Q: The target is heat shock cognate 70 from Sinocyclocheilus grahami.

Target sequence: MVQEADQYRAEDEVQKEKITARNTLESLAFNMTSTVEDDKLKDKISAEDKKTIDKCIEVIAWLDRNQTAEKDEYEHQQKELEKVCNPIITKLYQGAGGMPGGMPGGFPGGAGSSPSSGPTIEEVD

Starting minibinder: LHRYRRILRRFRRKVRRGEVSARSVRFIRRQIRSMKRRRKRAIRNIDDPYYAAIGLALFQLINKYNALLAKMEVELAAHN

Predicted starting complex, target first:
Amino acid sequence: MVQEADQYRAEDEVQKEKITARNTLESLAFNMTSTVEDDKLKDKISAEDKKTIDKCIEVIAWLDRNQTAEKDEYEHQQKELEKVCNPIITKLYQGAGGMPGGMPGGFPGGAGSSPSSGPTIEEVD
Amino acid sequence: LHRYRRILRRFRRKVRRGEVSARSVRFIRRQIRSMKRRRKRAIRNIDDPYYAAIGLALFQLINKYNALLAKMEVELAAHN
């Protein structure tokens, strides 16, 4: 009886981890999609990067088709999505879209405004 | 932003200790909603590097909070 209780708890834990991984991946995909479809941001995304990020939408479709996938598969998909999309999102925010080539806000104007000036918002941390 | 990172650390510890409640879940959801509003405001000013940096940090924090929330909700359901 004790052995059966431990097996039940282990199976319950496996199910909880699977559901957690699925919901985490889904939330990530939606957060990325909402970001790239924002009216202020979508015009700043290159056509090449847009195609790459459209794979985020494919993750949502994959989730619909794979409702019984194991935890490791959800985590694998999450790692791939982050690997592909996080650099694009970072580039989008950090200035390729907001600092067209001649805007030296991080450097020439920054000769008087050091790189630490840009992280001033991080000083709240 | 520091407050959001401190809250994240605190509630990750609560989850590890099994100290998840409905109140904890509601609090984290409120923080996510707040971060989404602040990110939207930051995006309206995306051409300013200051607001771009805030927007990126909030995007990343929202992802971390969503992962935390997913675990909290599953743990809470197991208690019921």

A: All structures and binding changes here are computed predictions, not measurements.

Q: In the first trial, binder Ala78, on helix 3, rests against target Lys16. With Ala78Met, does the binder become less sticky?

A: No, it is predicted to be about equally sticky, so the starting design remains the baseline. Methionine also meets Lys16, and its extra length finds no new partner.

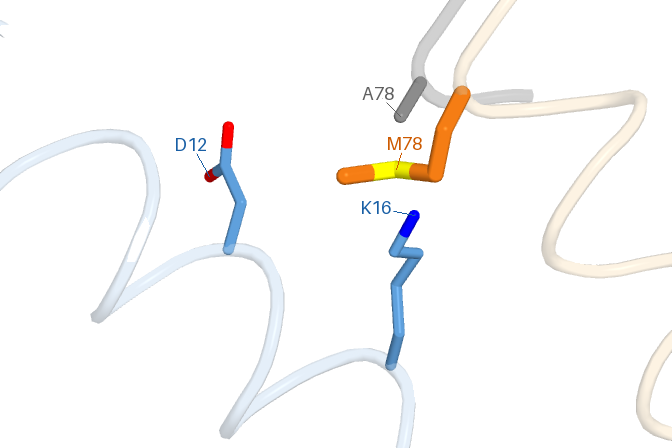
Ala78Met near target Asp12 and Lys16, with the old side chain gray, the new one orange and target residues blue. Dashes in these pictures mark polar contacts in a single prediction; only those that persist from model to model count as bonds in the text.

Q: Binder Arg39, on helix 2, hydrogen-bonds to target Asn31 and Thr35. Could Arg39Pro give a tighter hold?

A: No, the predicted hold is far looser. Proline makes no stable target contact. Lacking a backbone amide hydrogen, it probably also disrupts the helix.

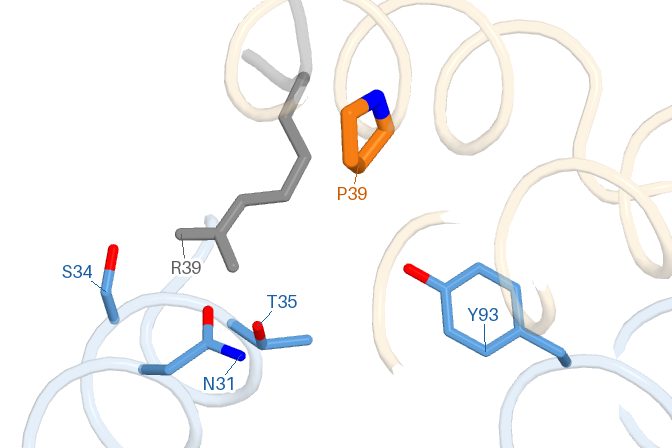
Arg39Pro with target Asn31, Ser34, Thr35 and Tyr93.

Q: Binder Ala53, on helix 3, has no lasting target contact. Is Ala53Met worth pursuing?

A: Not for binding, which is essentially unchanged in the prediction. Methionine doesn't engage the target either.

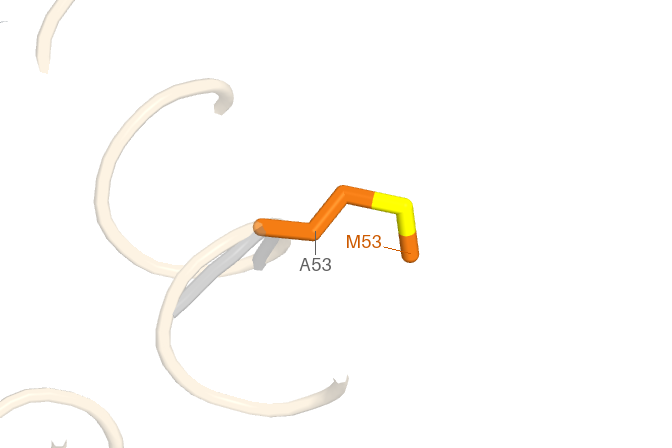
Ala53Met, with the old binder overlaid on the new pose and no target residue close enough to draw.

Q: Binder Gln60, on the same helix, also lacks a regular partner. Is Gln60Phe likely to harm binding?

A: No, it is predicted to help, and becomes the baseline. The ring lies against target Asn86 and the binder shifts: its Leu56 gains target Ile89, while its Lys40 loses a salt bridge to target Asp38. The added packing plausibly outweighs that loss.

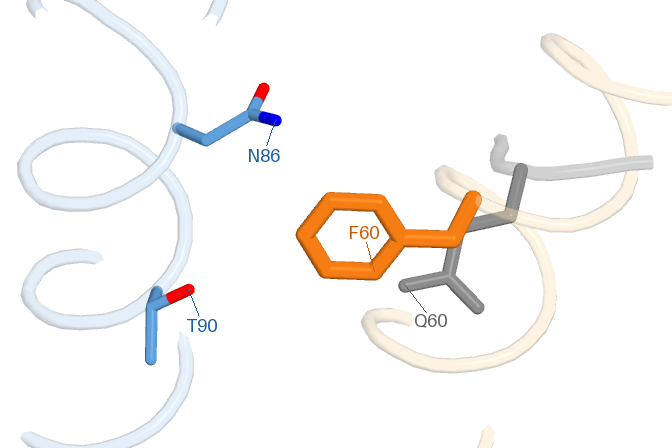
Gln60Phe with target Asn86 and Thr90.

Q: Binder Val74, late in helix 3, contacts target Lys16 and Ile19. Does Val74Ala strengthen binding?

A: No, computed binding gets weaker. Alanine keeps Lys16 but falls short of Ile19. Binder Ala70 picks up target Thr20, apparently too little to replace the lost hydrophobic contact.

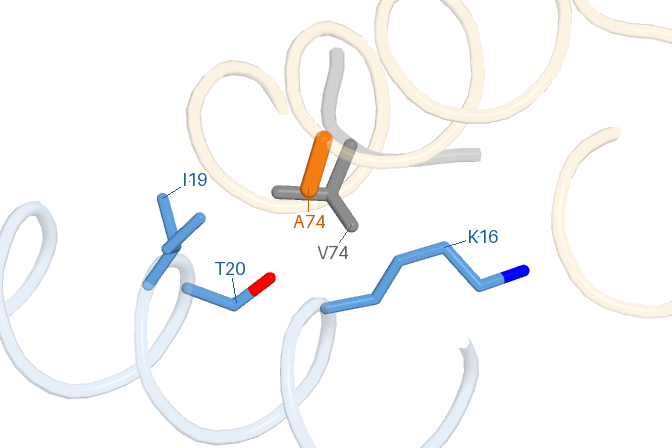
Val74Ala with target Lys16, Ile19 and Thr20.

Q: Binder Arg38, on helix 2, just grazes target Asp125. With Arg38His, does the binder become less sticky?

A: Yes, less sticky in the prediction. Histidine finds no consistent partner, and the binder repositions. Arginine's positive charge may help attract the target's acidic tail even with little direct contact.

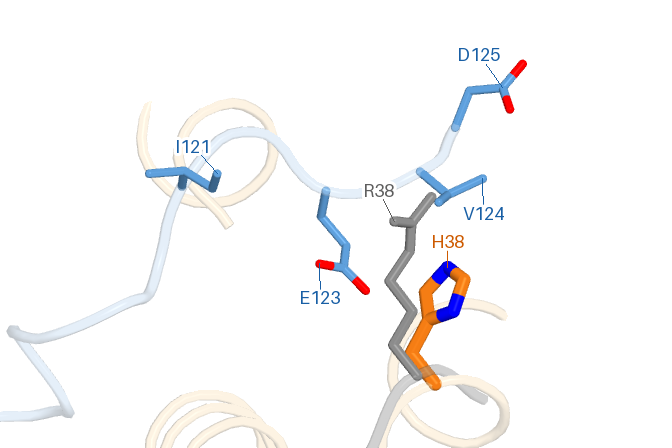
Arg38His with target Ile121, Glu123, Val124 and Asp125.

Q: Binder loop residue Asp48 brushes target Gly97, and binder Ala52, on helix 3, brushes target Tyr93 and Gly97. Could Asp48Ser/Ala52Gly tighten the hold?

A: No, the modelled hold stays similar, so neither mutation is kept. Serine has no stable contact and glycine only skims Tyr93. Binder Leu56 and Phe59 gain target Gln94 and Tyr93 respectively, while binder Ile46 and Pro49 lose target Ala96 and Gly97, perhaps an even trade.

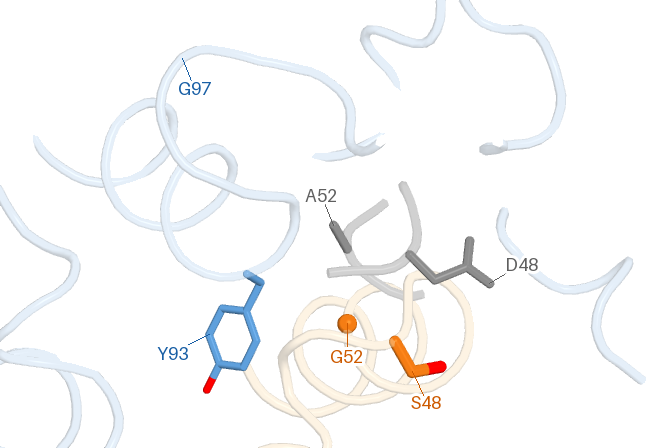
Asp48Ser/Ala52Gly with target Tyr93 and Gly97.

Q: Like Ala52, binder Ala67 sits on helix 3 and hardly reaches the target, in its case at Thr24. Is Ala52Met/Ala67Leu worth pursuing?

A: No, it is predicted to bind far worse. Methionine meets target Tyr93, Gln94, Gly97 and Met99, and leucine meets Thr24. However, binder Ile46 loses target Leu41, binder Pro49 loses target Gly97, and binder Asp47 loses its salt bridge to target Lys44. Added bulk may pry the loop away, though neither mutation can be singled out.

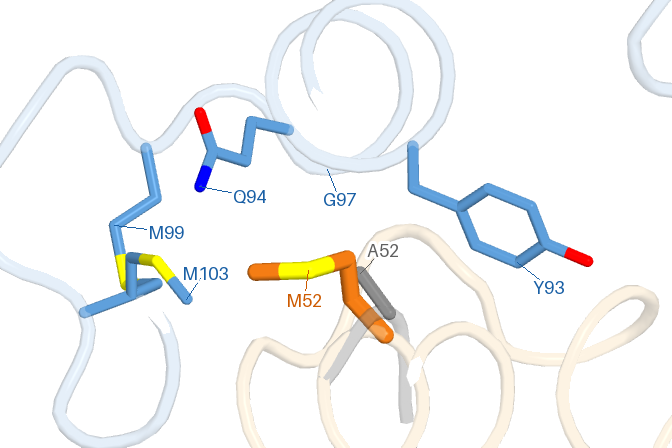
Ala52Met with target Tyr93, Gln94, Gly97, Met99 and Met103.

Q: Binder Phe59, midway along helix 3, nestles among target Asn31, Met32, Thr35 and Ile89, with a backbone hydrogen bond to Asn31. Is Phe59Ile likely to be harmful?

A: Yes, it is predicted to be very harmful. Isoleucine keeps the hydrogen bond and touches target Thr35, Ile89 and Tyr93, but stops packing against Asn31 and Met32. A smaller, branched side chain probably cannot fill the ring's space.

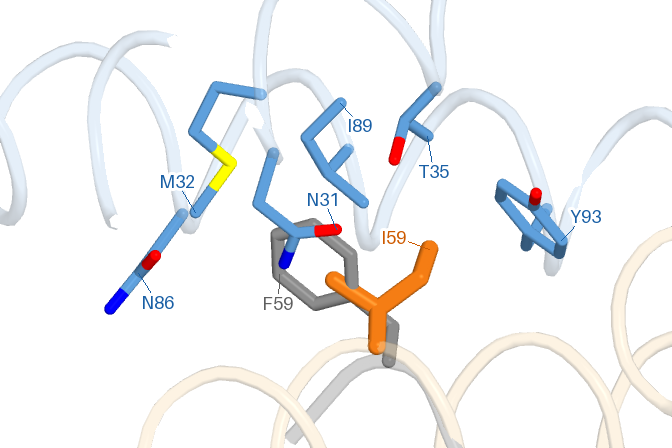
Phe59Ile with target Asn31, Met32, Thr35, Ile89 and Tyr93.

Q: Back at binder Val74, beside target Lys16 and Ile19, does Val74Ser strengthen binding?

A: No, predicted binding weakens. Serine keeps Lys16 and hydrogen-bonds to target Thr20 but, like alanine, misses Ile19. The polar bond seems a poor substitute for that nonpolar contact.

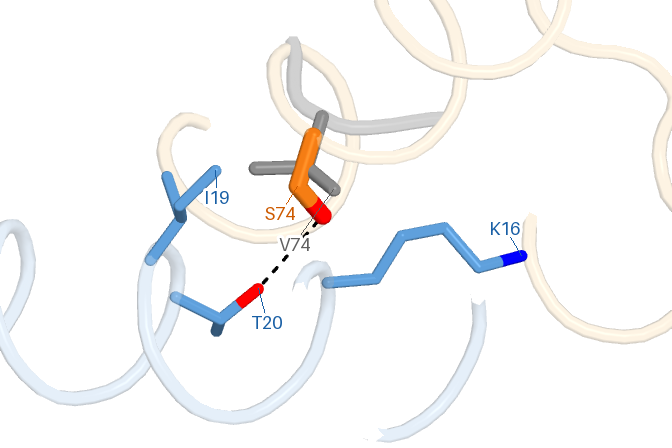
Val74Ser with target Lys16, Ile19 and Thr20.

Q: Arg39Asp/Val74Ala changes that valine along with the arginine bonded to target Asn31 and Thr35. Does the binder become less sticky?

A: No, it is predicted to become stickier, and both mutations join the baseline. Aspartate hydrogen-bonds to target Tyr93, while alanine only grazes target Lys16 and Thr20. Since Val74Ala alone is unfavorable, the gain likely comes from aspartate, whose carboxylate suits a tyrosine hydroxyl. Arginine's bonds thus look replaceable.

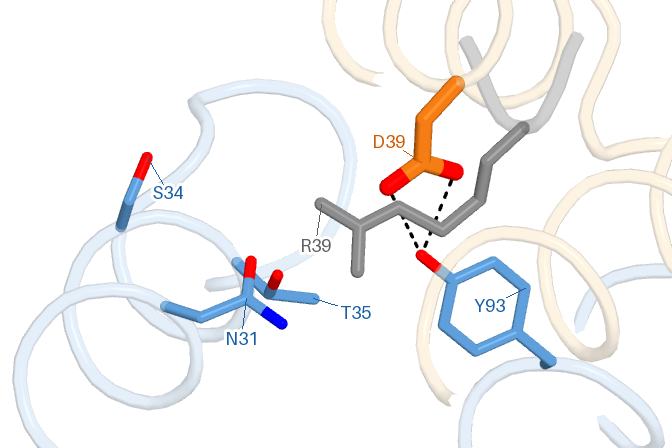
Arg39Asp with target Asn31, Ser34, Thr35 and Tyr93.

Q: Binder Leu56, on helix 3, now lies against target Ile89, Thr90, Tyr93 and Gln94. Could Leu56Phe give a tighter hold?

A: No, the computed hold is looser. Phenylalanine keeps the other partners but exchanges Gln94 for target Pro119. The flat, rigid ring may fit this helical surface less well than leucine.

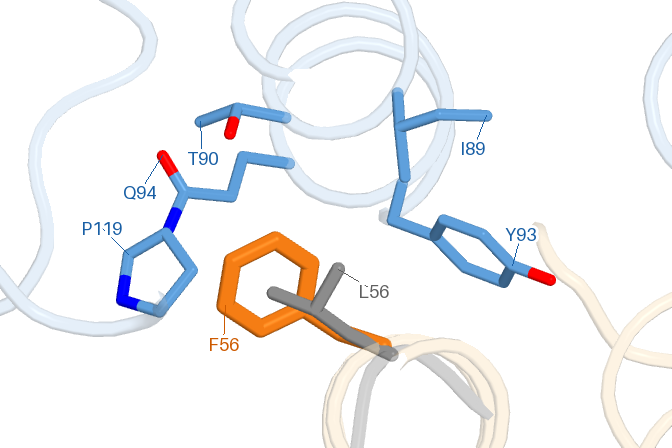
Leu56Phe with target Ile89, Thr90, Tyr93, Gln94 and Pro119.

Q: Binder Tyr4, early in helix 1, has no sustained target contact. Is Tyr4Pro worth pursuing?

A: Yes, it is predicted to bind better and becomes the baseline. Proline has no partner either, and although distant binder Lys71 gains target Thr20, the contacts don't clearly explain the improvement. Helices generally tolerate proline best near their start.

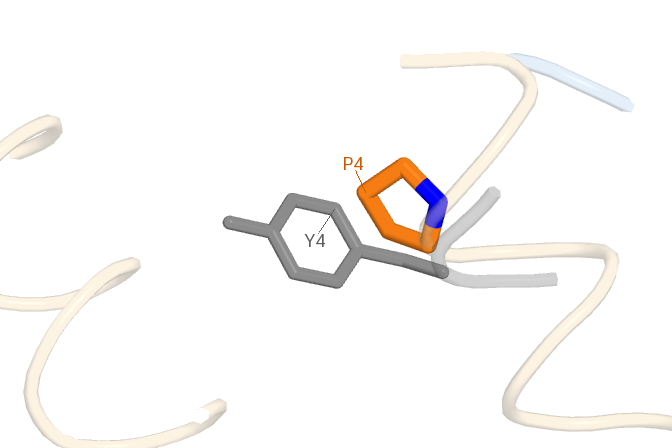
Tyr4Pro, with no target residue near enough to show.

Q: On helix 3, binder Ala52 skims target Tyr93 and Gly97, and binder Ala57 skims target Glu123 and Val124. Is Ala52Leu/Ala57Ile likely to harm binding?

A: Yes, severe harm is predicted. The binder cannot be placed reliably, so its new contacts are unknown. Crowding at either position is a possible cause.

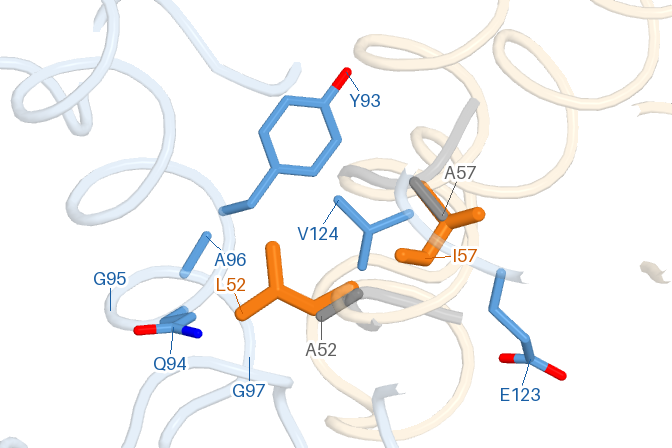
Ala52Leu/Ala57Ile overlaid on the earlier pose, with target Tyr93 through Gly97, Glu123 and Val124.

Q: Binder Asn66, on helix 3, touches target Ser27, and binder Leu56 still meets target Ile89, Thr90, Tyr93 and Gln94. Does Leu56Phe/Asn66Arg strengthen binding?

A: No, modelled binding gets much weaker. Arginine retains Ser27, but phenylalanine keeps only Thr90 and Tyr93. The binder moves, and its Phe59 loses the backbone bond to target Asn31. Leu56Phe is unfavorable alone on the previous baseline, so it probably contributes; arginine's share is uncertain.

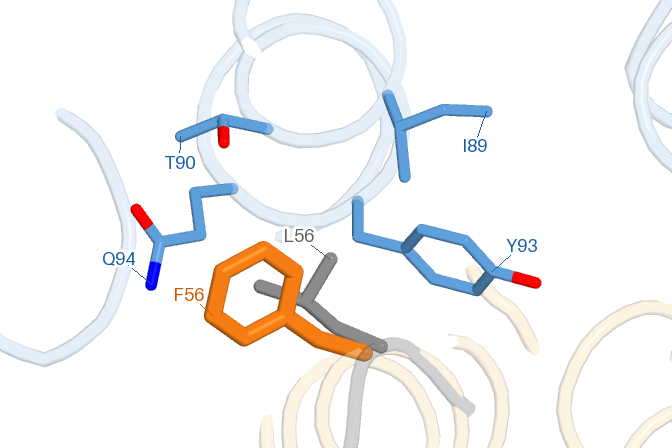
Leu56Phe with target Ile89, Thr90, Tyr93 and Gln94.

Q: Binder Arg5, on helix 1, hydrogen-bonds to the backbone of target Ile121. Binder Pro49, at the start of helix 3, lightly touches target Gly97. With Arg5Tyr/Pro49His, is the binder less sticky?

A: Yes, far less sticky by prediction, with no dependable bound arrangement. Losing arginine's bond or proline's rigidity could be responsible; this trial cannot separate them.

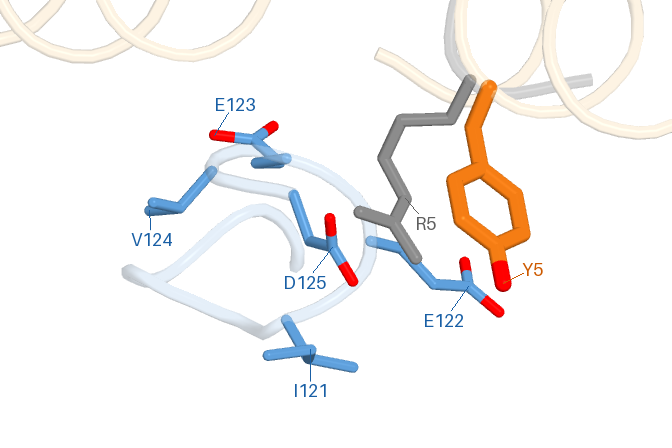
Arg5Tyr overlaid on the earlier pose, with target Ile121 through Asp125.

Q: Could Pro49Val alone, at that light contact with target Gly97, tighten the hold?

A: No, the expected hold is far looser, and the binder's placement is again uncertain. So slight a contact hardly explains this. Proline may instead set the geometry where the loop enters helix 3, which would also fit the histidine variant.

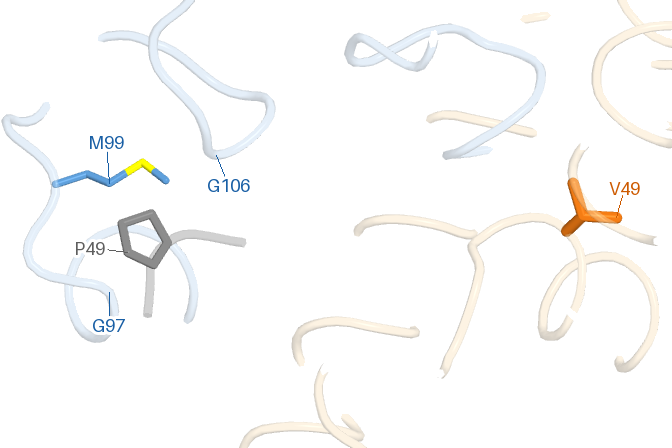
Pro49Val overlaid on the earlier pose, with target Gly97, Met99 and Gly106.

Q: Binder Phe59 now contacts target Asn31, Met32, Thr35, Ile89 and Tyr93. Is Phe59Trp worth pursuing?

A: Not for binding; the prediction is about the same, and phenylalanine stays. Tryptophan keeps those partners, trading the backbone bond to Asn31 for a hydrogen bond to Thr35, while binder Asn63 and Ala70 lose target Leu28 and Thr24. Set beside isoleucine, this suggests the site prefers an aromatic ring.

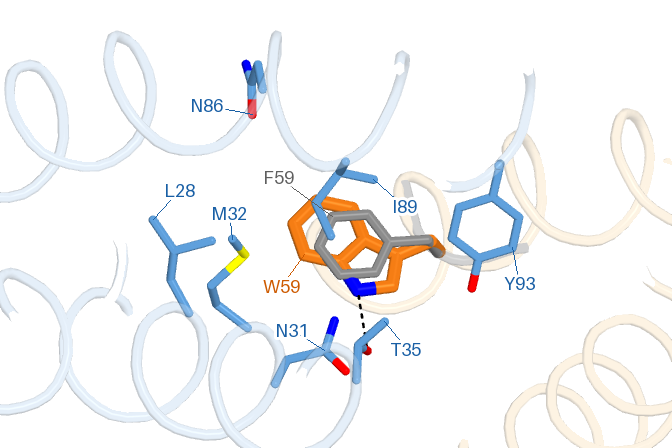
Phe59Trp with target Leu28, Asn31, Met32, Thr35, Ile89 and Tyr93.

Q: Binder Lys40, on helix 2, again forms a salt bridge with target Asp38 in this baseline. Is Lys40Ile likely to be harmful?

A: Yes, a large loss is predicted, with no trustworthy pose. Isoleucine cannot pair with the charge. Since Gln60Phe helps despite losing this bridge, a hydrophobic, branched residue may also be unsettling the helix.

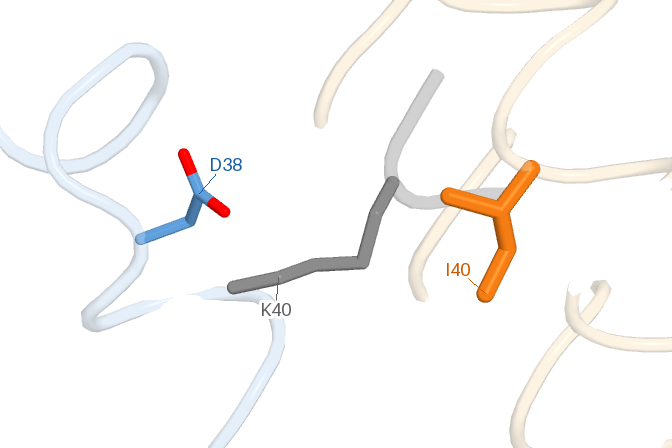
Lys40Ile overlaid on the earlier pose, with target Asp38.

Q: Which design is best overall?

A: Tyr4Pro/Arg39Asp/Gln60Phe/Val74Ala, which has a confidently modelled interface and is predicted to bind far better than the start.

Its sequence: LHRPRRILRRFRRKVRRGEVSARSVRFIRRQIRSMKRRDKRAIRNIDDPYYAAIGLALFFLINKYNALLAKMEAELAAHN

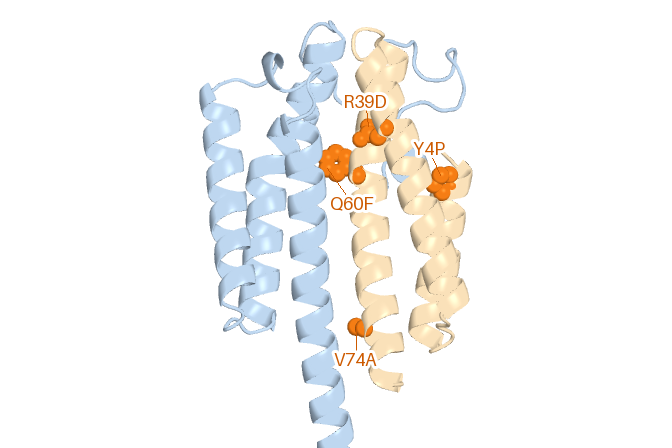
The final complex, with the target pale blue, the binder pale orange and side chains that differ from the start as orange spheres.

Q: What does this target want from a binder?

A: The predictions favor a hydrophobic center on binder helix 3: leucine at 56 against target Ile89, Thr90 and Tyr93, an aromatic ring at 59 reaching target Met32, and phenylalanine at 60 against target Asn86.

Around it, they favor aspartate at binder position 39 for target Tyr93, lysine at 40 for target Asp38, and arginine at 38 near the acidic tail. Proline is preferred at 4 and 49, possibly for backbone shape. Valine at 74 outperforms alanine or serine as single mutations, although the best design carries alanine.

They disfavor proline at binder position 39, isoleucine at 40 or 59, phenylalanine at 56, and enlarging Ala52 together with Ala57 or Ala67. New contacts appear to help only when the rest of the interface can accommodate them.